The target is a STAS/SEC14 domain-containing protein from a Chloroflexota bacterium.

Target sequence: MQPTYDIEVNASLGLVIVTIKAEFSIGRELPTQMEHLTDTLDELGRPVYVIFDVRDLRFTIGDVVQASNDFTNRSKAGLLHPNLYMALYISDHPVIKIAAKGLQNEIFGGGIRTAVFNTVDDALDYAQANPPSPTGTR

Starting binder sequence: MSYAERIARIYEEFREEWRRIKGEDPDEDDEDDLEALIDLLALIASYARGDKDLLRVAIDFVRKAR

The two are predicted to dock like this:
């Protein structure tokens, strides 16, 4: 089975890169991807940038309804994880720009800082120019 | 404010943001994309917090157009 997403960890730069491929199915794979991201952030043990390269992501209302049928009693933070310092999305699509703003709304998990860039390199430049500031450091 | 009222307000904010980005109103396909987004964000939040009521209301909001 060919992977439909990838999670890459760069501990030295303090970031994680999630790449969503065109074959990714929200209906079947979103809970697995959220669990994988959650486990990755647990293992890092500190706040990091997470780059979401979603240029190839496609979904419909039907895909989301399908995914909802699998949601049960288990919950995983996913992108709401406390070690997610800031979410950096890669896309030029208006829907993704609106999604990034919507994630800041408290009804959907509020408090997540987001930004959108056209390329991974632009997001990397931003992250390096703005190192994470852990709460409580001297 | 109920989840239903909050979601309806947020959907209008999404439409306003679309207009700001594109300079024009969303067409029928764009509306479908924005509706799918409402449900996706509710799904993510519901999964993270175990709040099935939010997801139910978001799906019902979108299904009213059927």
């Amino acid at each position: 089975m060919q992977p439909t997403y990838d999670i890459e960890v760069n501990a030295s730069l303090g970031l994680v890169i999630v790449t969503i491929k065109a074959e990714f199915s929200i209906g079947r794979e979103l809970p697995t991807q959220m669990e994988h991201l959650t486990d990755t952030l647990d293992e890092l043990g500190r706040p990091v940038y997470v780059i979401f390269d979603v240029r190839d992501l496609r979904f419909t209302i039907g895909d989301v309804v399908q995914a909802s049928n699998d949601f049960t009693n288990r919950s995983k933070a996913g992108l709401l994880h406390p070690n997610l310092y800031m979410a950096l999305y890669i896309s030029d699509h208006p829907v993704i720009k609106i999604a990034a703003k919507g994630l800041q709304n408290e009804i959907f998990g509020g408090g997540i800082r987001t930004a959108v860039f056209n390329t991974v390199d632009d997001a990397l430049d931003y992250a390096q120019a703005n190192p994470p500031s852990p709460t409580g450091t001297r | 404010m109920s989840y239903a009222e909050r979601i309806a307000r947020i959907y209008e904010e999404f439409r306003e943001e679309w207009r700001r980005i594109k300079g024009e109103d969303p067409d029928e396909d764009d509306e479908d994309d924005l509706e799918a987004l409402i449900d996706l964000l509710a799904l993510i939040a519901s999964y993270a917090r175990g709040d099935k009521d939010l997801l139910r209301v978001a799906i019902d909001f979108v299904r009213k157009a059927r």

All structures and binding effects described here are predicted by computation, and none is a laboratory measurement.

The first variant carries F14W, D33Q, L43V and I44M. In the starting binder, F14 rests on target I98 and G102, D33 on V95, L43 on L30, V64 and A67, and I44 on M34 and L79. It is predicted to bind far worse, so the start remains the baseline. W14 and M44 reach more of the target and Q33 hydrogen-bonds to the target's F59 backbone, but V43 trades its hydrophobic partners for S68. The added contacts may not make up for that loss.

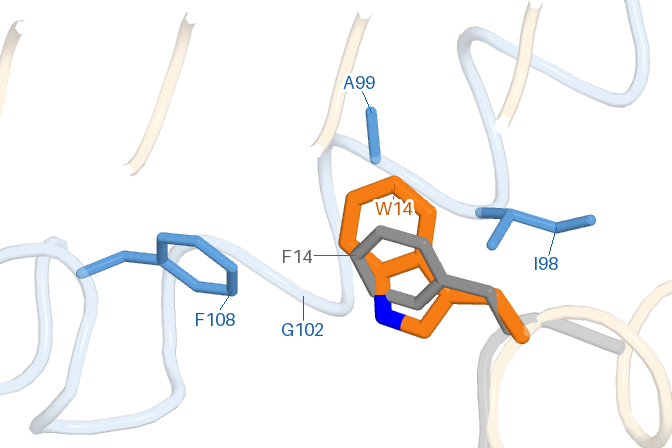
F14W beside target I98, A99, G102 and F108, with the old side chain gray, the new one orange and target residues blue. Only one of the repeated predictions is pictured each time, with dashes for its possible hydrogen bonds; the description keeps to bonds found in a majority of the models.

L34F and L40D change a leucine that grazes target I98 and another seated against target I26 and F59. The variant is far less likely to bind, by the model, which finds no reliable pose. Burying an aspartate's charge among nonpolar side chains is the likelier cause.

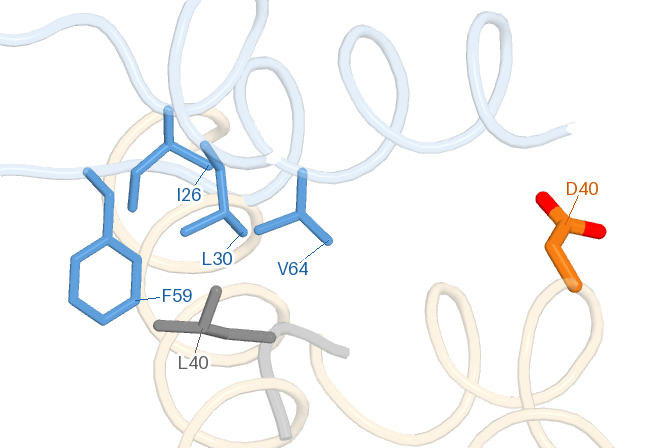
L40D overlaid on the baseline pose, with target I26, L30, F59 and V64.

Next come I7F, K22F, D33T and I44L. I7 just reaches target I107, while K22 meets P94, D33 meets V95, and I44 lies against M34 and L79. This binder ranks far worse. Its placement is uncertain, so no contacts can explain the drop.

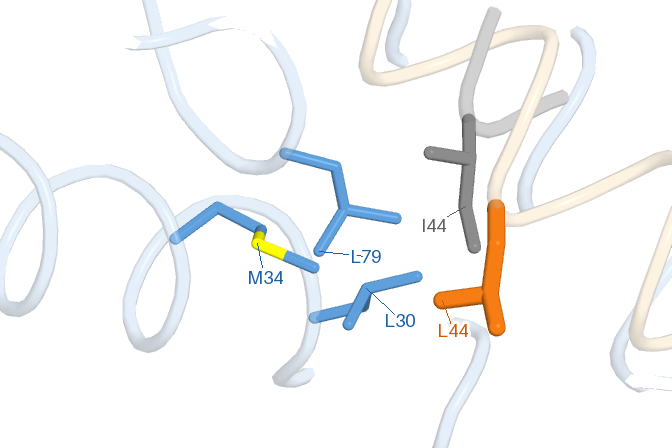
I44L with target L30, M34 and L79.

S46M and Y47M alter neighbors in the binder's second helix. S46 has no lasting partner, and Y47 lies against target P31, M34, F71 and K76. The result is a better predicted binder and becomes the baseline. Both methionines touch target F71, and M47 also meets L30 and M34. Flexible nonpolar chains plausibly suit this hydrophobic patch, though their separate contributions are unknown.

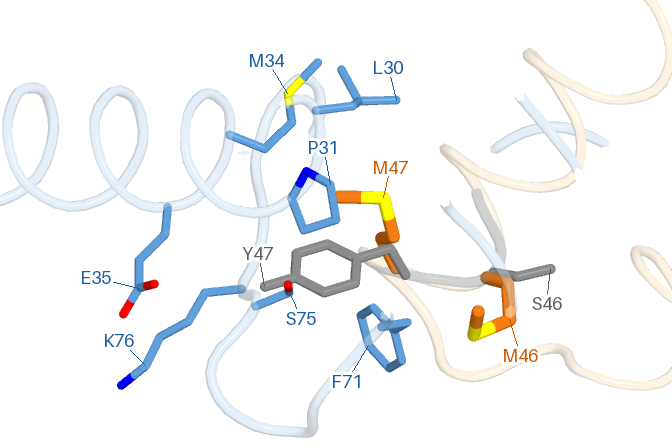
Y47M and S46M with target L30, P31, M34, F71 and K76.

L41N replaces a leucine nestled against target G102, L103 and F108, and I59K an isoleucine that brushes target S68. Predicted binding is far worse, with no dependable pose. A polar amide at binder position 41 would probably be a poor match for those nonpolar surroundings.

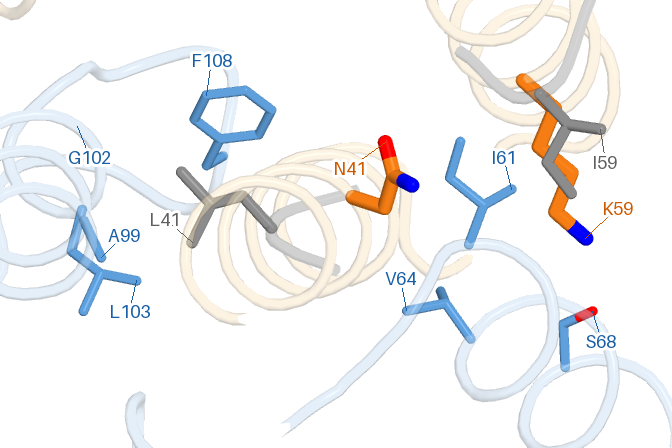
L41N and I59K overlaid on the baseline pose, with target S68, G102, L103 and F108.

Another variant combines Y3F, E17R, D32Q and D33F. Y3 contacts target I107, E17 touches I98 and forms a salt bridge with K101, D32 skims I61, and D33 meets V95. It ranks far worse and cannot be placed with confidence. E17R would turn attraction to target K101 into repulsion, which is one possible cause.

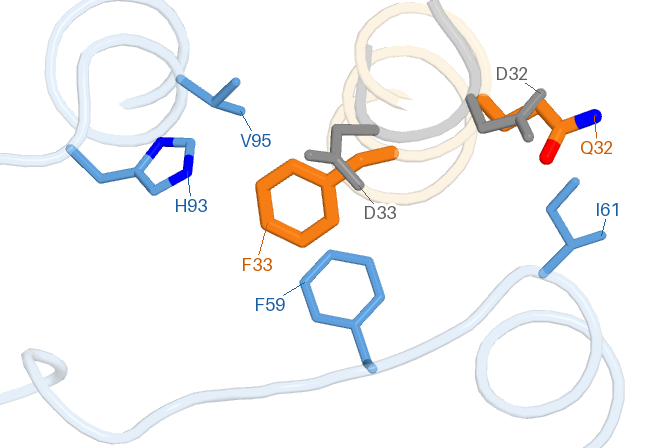
D33F and D32Q with target F59, I61, H93 and V95.

D33P, L41F, L55N and V62R are tried together. D33 sits by target V95, L41 by G102, L103 and F108, and V62 by I61, while L55 hardly reaches S68. The model rates this variant far less likely to bind and settles on no pose. Proline may disturb the binder's second helix, and phenylalanine may not fit the space that leucine fills.

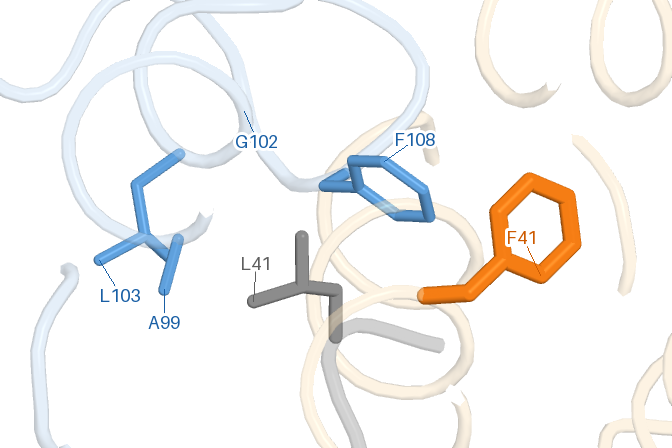
L41F overlaid on the baseline pose, with target A99, G102, L103 and F108.

I10V, K22V, D39L and I59K span all three binder helices. I10 touches target I107 and F108, K22 touches P94, D39 touches V64, and I59 brushes S68. The variant is predicted to bind better, and all four mutations join the baseline. L39 covers target V64, V65 and S68, and K59 lies along S68 and hydrogen-bonds to N69. V10 keeps only F108, and V22 keeps P94. Replacing a charge beside the target's valines and adding a polar contact are both plausible gains. Since I59K is tolerated here, L41N looks responsible for their earlier joint result.

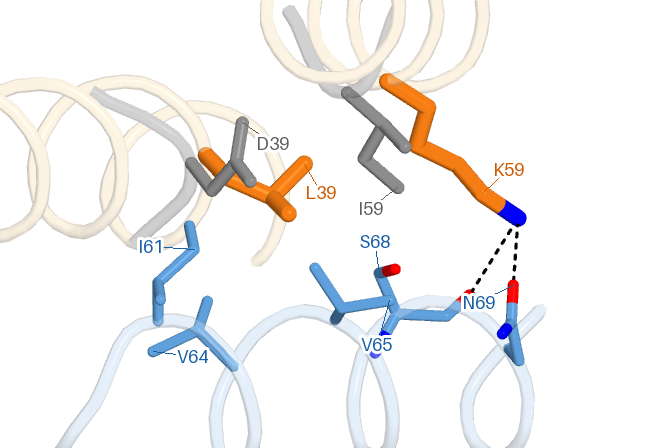
D39L and I59K with target I61, V64, V65, S68 and N69.

In the next variant, the mutations are W18Y, I44L, K52E and L54I. W18 covers target P94 and I98, I44 meets L79, K52 hydrogen-bonds to N73, and L54 meets I107. It is a far poorer predicted binder. Y18 loses target P94 and E52 has no steady partner, while I54 keeps I107 and L44 adds L30 and M34. The smaller ring and the lost hydrogen bond may outweigh the extra packing.

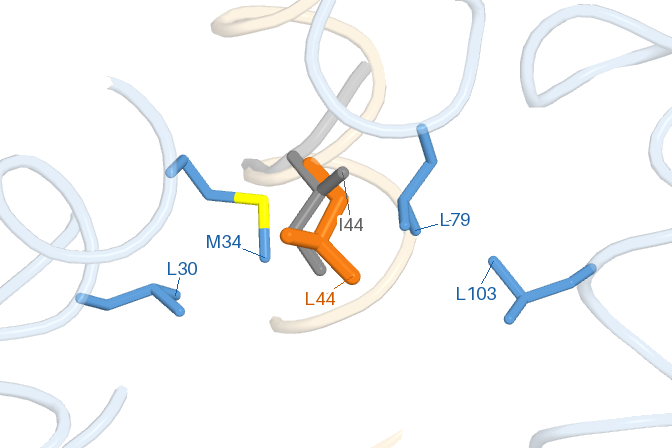
I44L with target L30, M34, L79 and L103.

R6H, A36E, L40V and R49K follow. R6 pairs with target E106 and touches I107, A36 faces F59 and I61, L40 meets I26, F59 and V64, and R49 lies along L80 and G109. The combination ranks far worse. H6 loses the salt bridge, E36 loses target F59, V40 falls short of I26, and K49 makes only glancing contacts. Every changed site gives something up, so the cost may be shared.

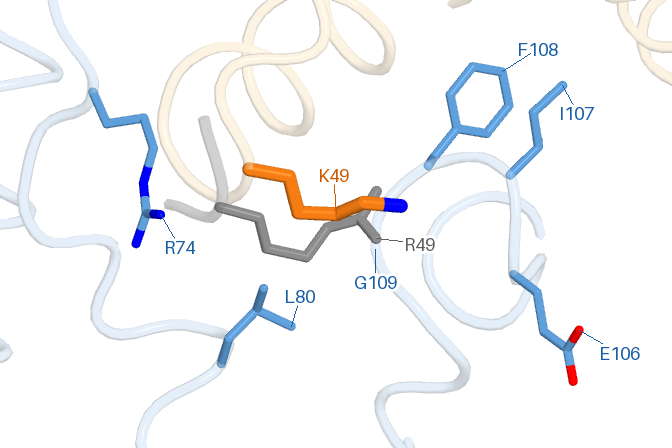
R49K with target R74, L80, E106, I107, F108 and G109.

A further variant has I21S, A36M, L37I and K59Q. I21 rests on target P94 and K97, A36 on F59 and I61, and L37 on I98 and A99, while K59 lies on S68 and bonds to N69. By the model, it is less likely to bind. M36 adds target T60 and V64, and Q59 hydrogen-bonds to both S68 and N69. However, S21 loses steady contact and I37 swaps I98 for V95, so thinner coverage of that target helix may explain the decline.

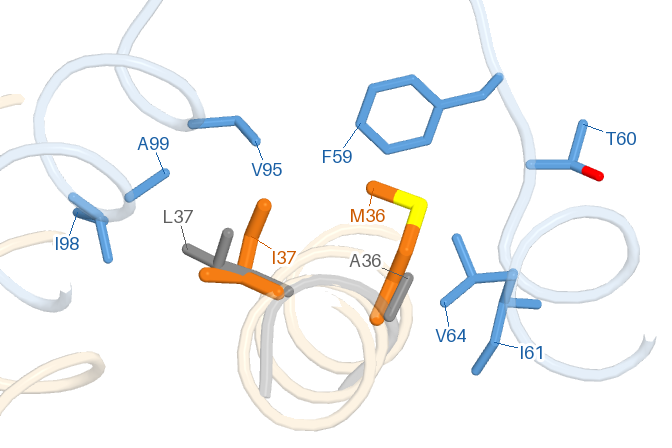
A36M and L37I with target F59, T60, I61, V64, V95, I98 and A99.

F14Y, L37V, I38F and L43Y introduce three new aromatic side chains and a valine. F14 contacts target I98 and G102, L37 contacts I98 and A99, I38 grazes F108, and L43 meets A67, S68 and F71. This variant is predicted to bind far worse. Y14 keeps its partners, F38 settles against target F108, and Y43 adds L30. V37 trades I98 for V95, and binder L39 loses target V65 and S68. The bulkier side chains may shift the helix, although the contacts do not establish a cause.

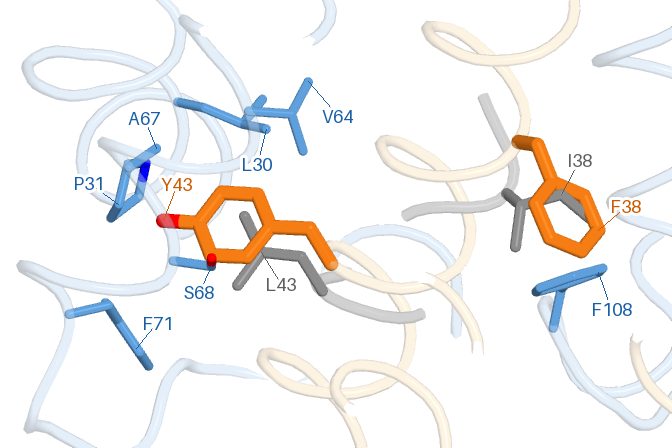
L43Y and I38F with target L30, P31, A67, S68, F71 and F108.

E13N, L41Y, M46Y and L55M come next. L41 sits against target G102, L103 and F108, and M46 now meets T72 and N73. E13 only skims target N105, as L55 does S68 and F71. The ranking is far worse, and no trustworthy pose emerges. As with asparagine and phenylalanine, a mismatch with the site around binder L41 is a reasonable suspicion.

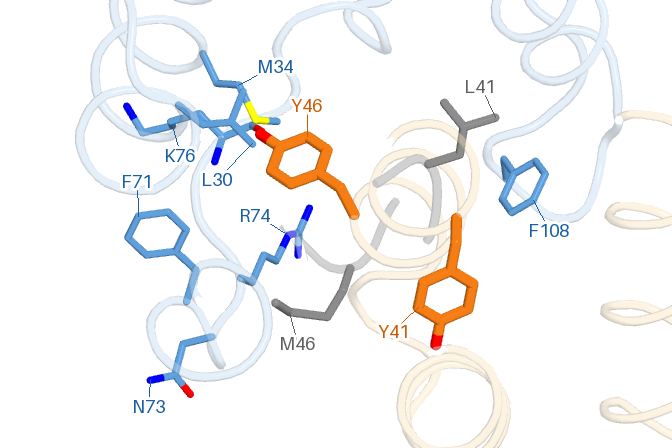
L41Y and M46Y overlaid on the baseline pose, with target M34, F71, N73, R74 and F108.

E35W changes a glutamate that scarcely reaches target I61, and L43I a leucine against target A67, S68 and F71. Together they make a poorer predicted binder. W35 remains marginal and I43 keeps the same partners, but elsewhere binder M47 loses target F71, L34 loses I98, and K52 loses its bond to N73. Isoleucine's branch near the backbone may alter how the helix sits.

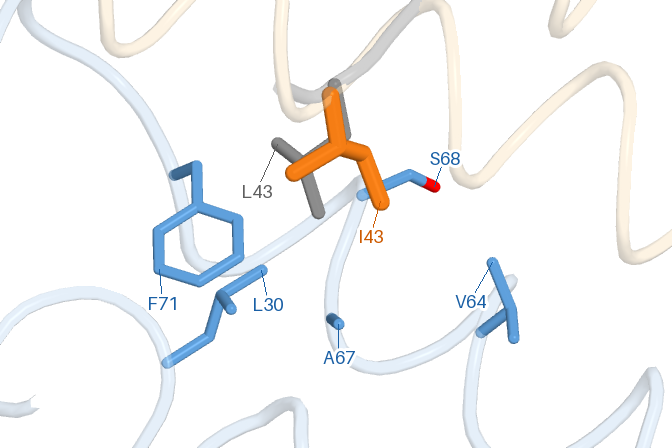
L43I with target L30, V64, A67, S68 and F71.

The next set is L39H, L41V, A42V and R49H. L39 covers target V64, V65 and S68, L41 meets G102, L103 and F108, A42 grazes F108, and R49 lies on L80 and G109. It ranks far worse. V42 leans on target F108, and H49 adds hydrogen bonds to the backbone of F108 and G110. But H39 trades V65 and S68 for I61, and V41 trades G102 for A99. Losing the fit of the two leucines probably costs more than the new bonds return.

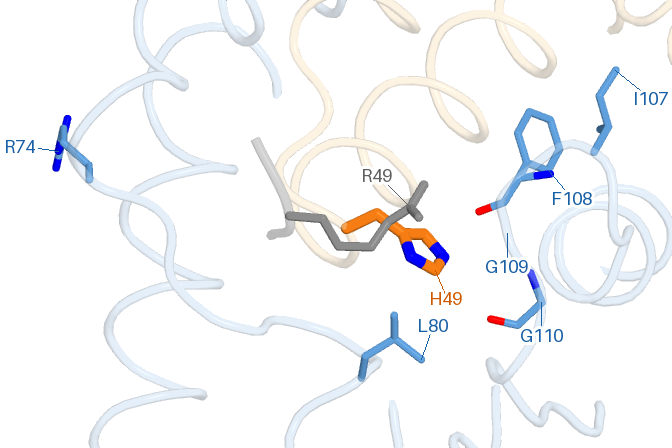
R49H with target R74, L80, I107, F108, G109 and G110.

R49F and K59L make two charged positions nonpolar. R49 lies along target L80 and G109, and K59 touches S68 and hydrogen-bonds to N69. The variant is predicted to bind worse. F49 keeps the same partners, but L59 cannot make the hydrogen bond and only brushes the surface. Binder M47 also loses its backbone bond to target K76. These lost polar contacts are a plausible explanation.

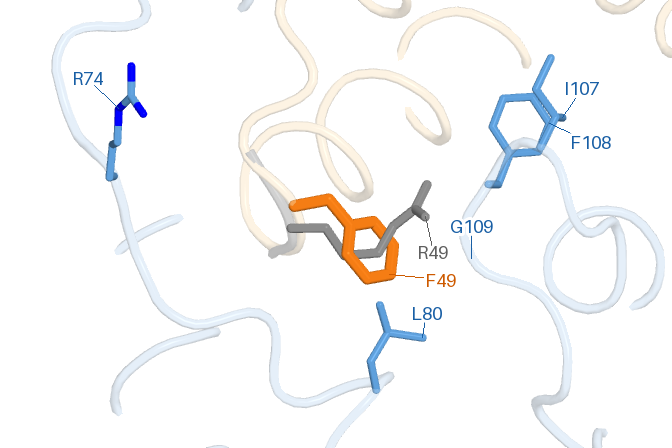
R49F with target R74, L80, I107, F108 and G109.

The best design overall carries S46M and Y47M together with I10V, K22V, D39L and I59K. It is a far better predicted binder than the start, and its interface is modelled with confidence.

Final binder sequence: MSYAERIARVYEEFREEWRRIVGEDPDEDDEDDLEALILLLALIAMMARGDKDLLRVAKDFVRKAR

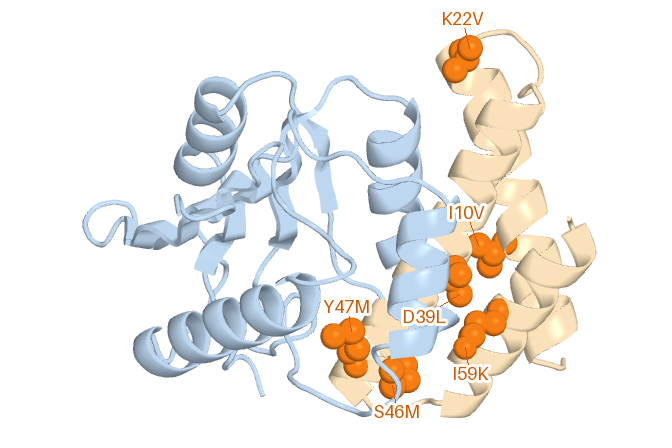
The final complex, with the target pale blue, the binder pale orange and side chains that differ from the start as orange spheres.

For this target, the predictions favor a closely fitted nonpolar face on the binder's second helix, though every preference is inferred from mutations made in groups. Leucine suits binder position 37 against target I98 and A99, 39 against V64 and V65, 40 against I26, F59 and V64, 41 against G102, L103 and F108, and 43 against A67, S68 and F71. Isoleucine at 44 meets target L79. Methionines are favored at 46 and 47, ending up beside target T72 and N73 and against L30, M34 and F71, respectively. On the binder's first helix, F14, W18 and I21 supply large nonpolar side chains for the target stretch from P94 to G102.

Around that core, the predictions favor keeping polar partners: binder R6 with target E106, E17 with K101, K52 with N73, and a hydrogen-bonding side chain at 59 with N69. Arginine remains the preferred residue at binder 49, along target L80 and G109.

They argue against polar or charged residues at binder 40 and 41, aromatics at 41 and 43, and valine or isoleucine in place of the core leucines. Every variant that replaces binder D33, L41, L43, I44 or R49 ranks worse, often despite new contacts, so touching more of the target is not enough to improve predicted binding.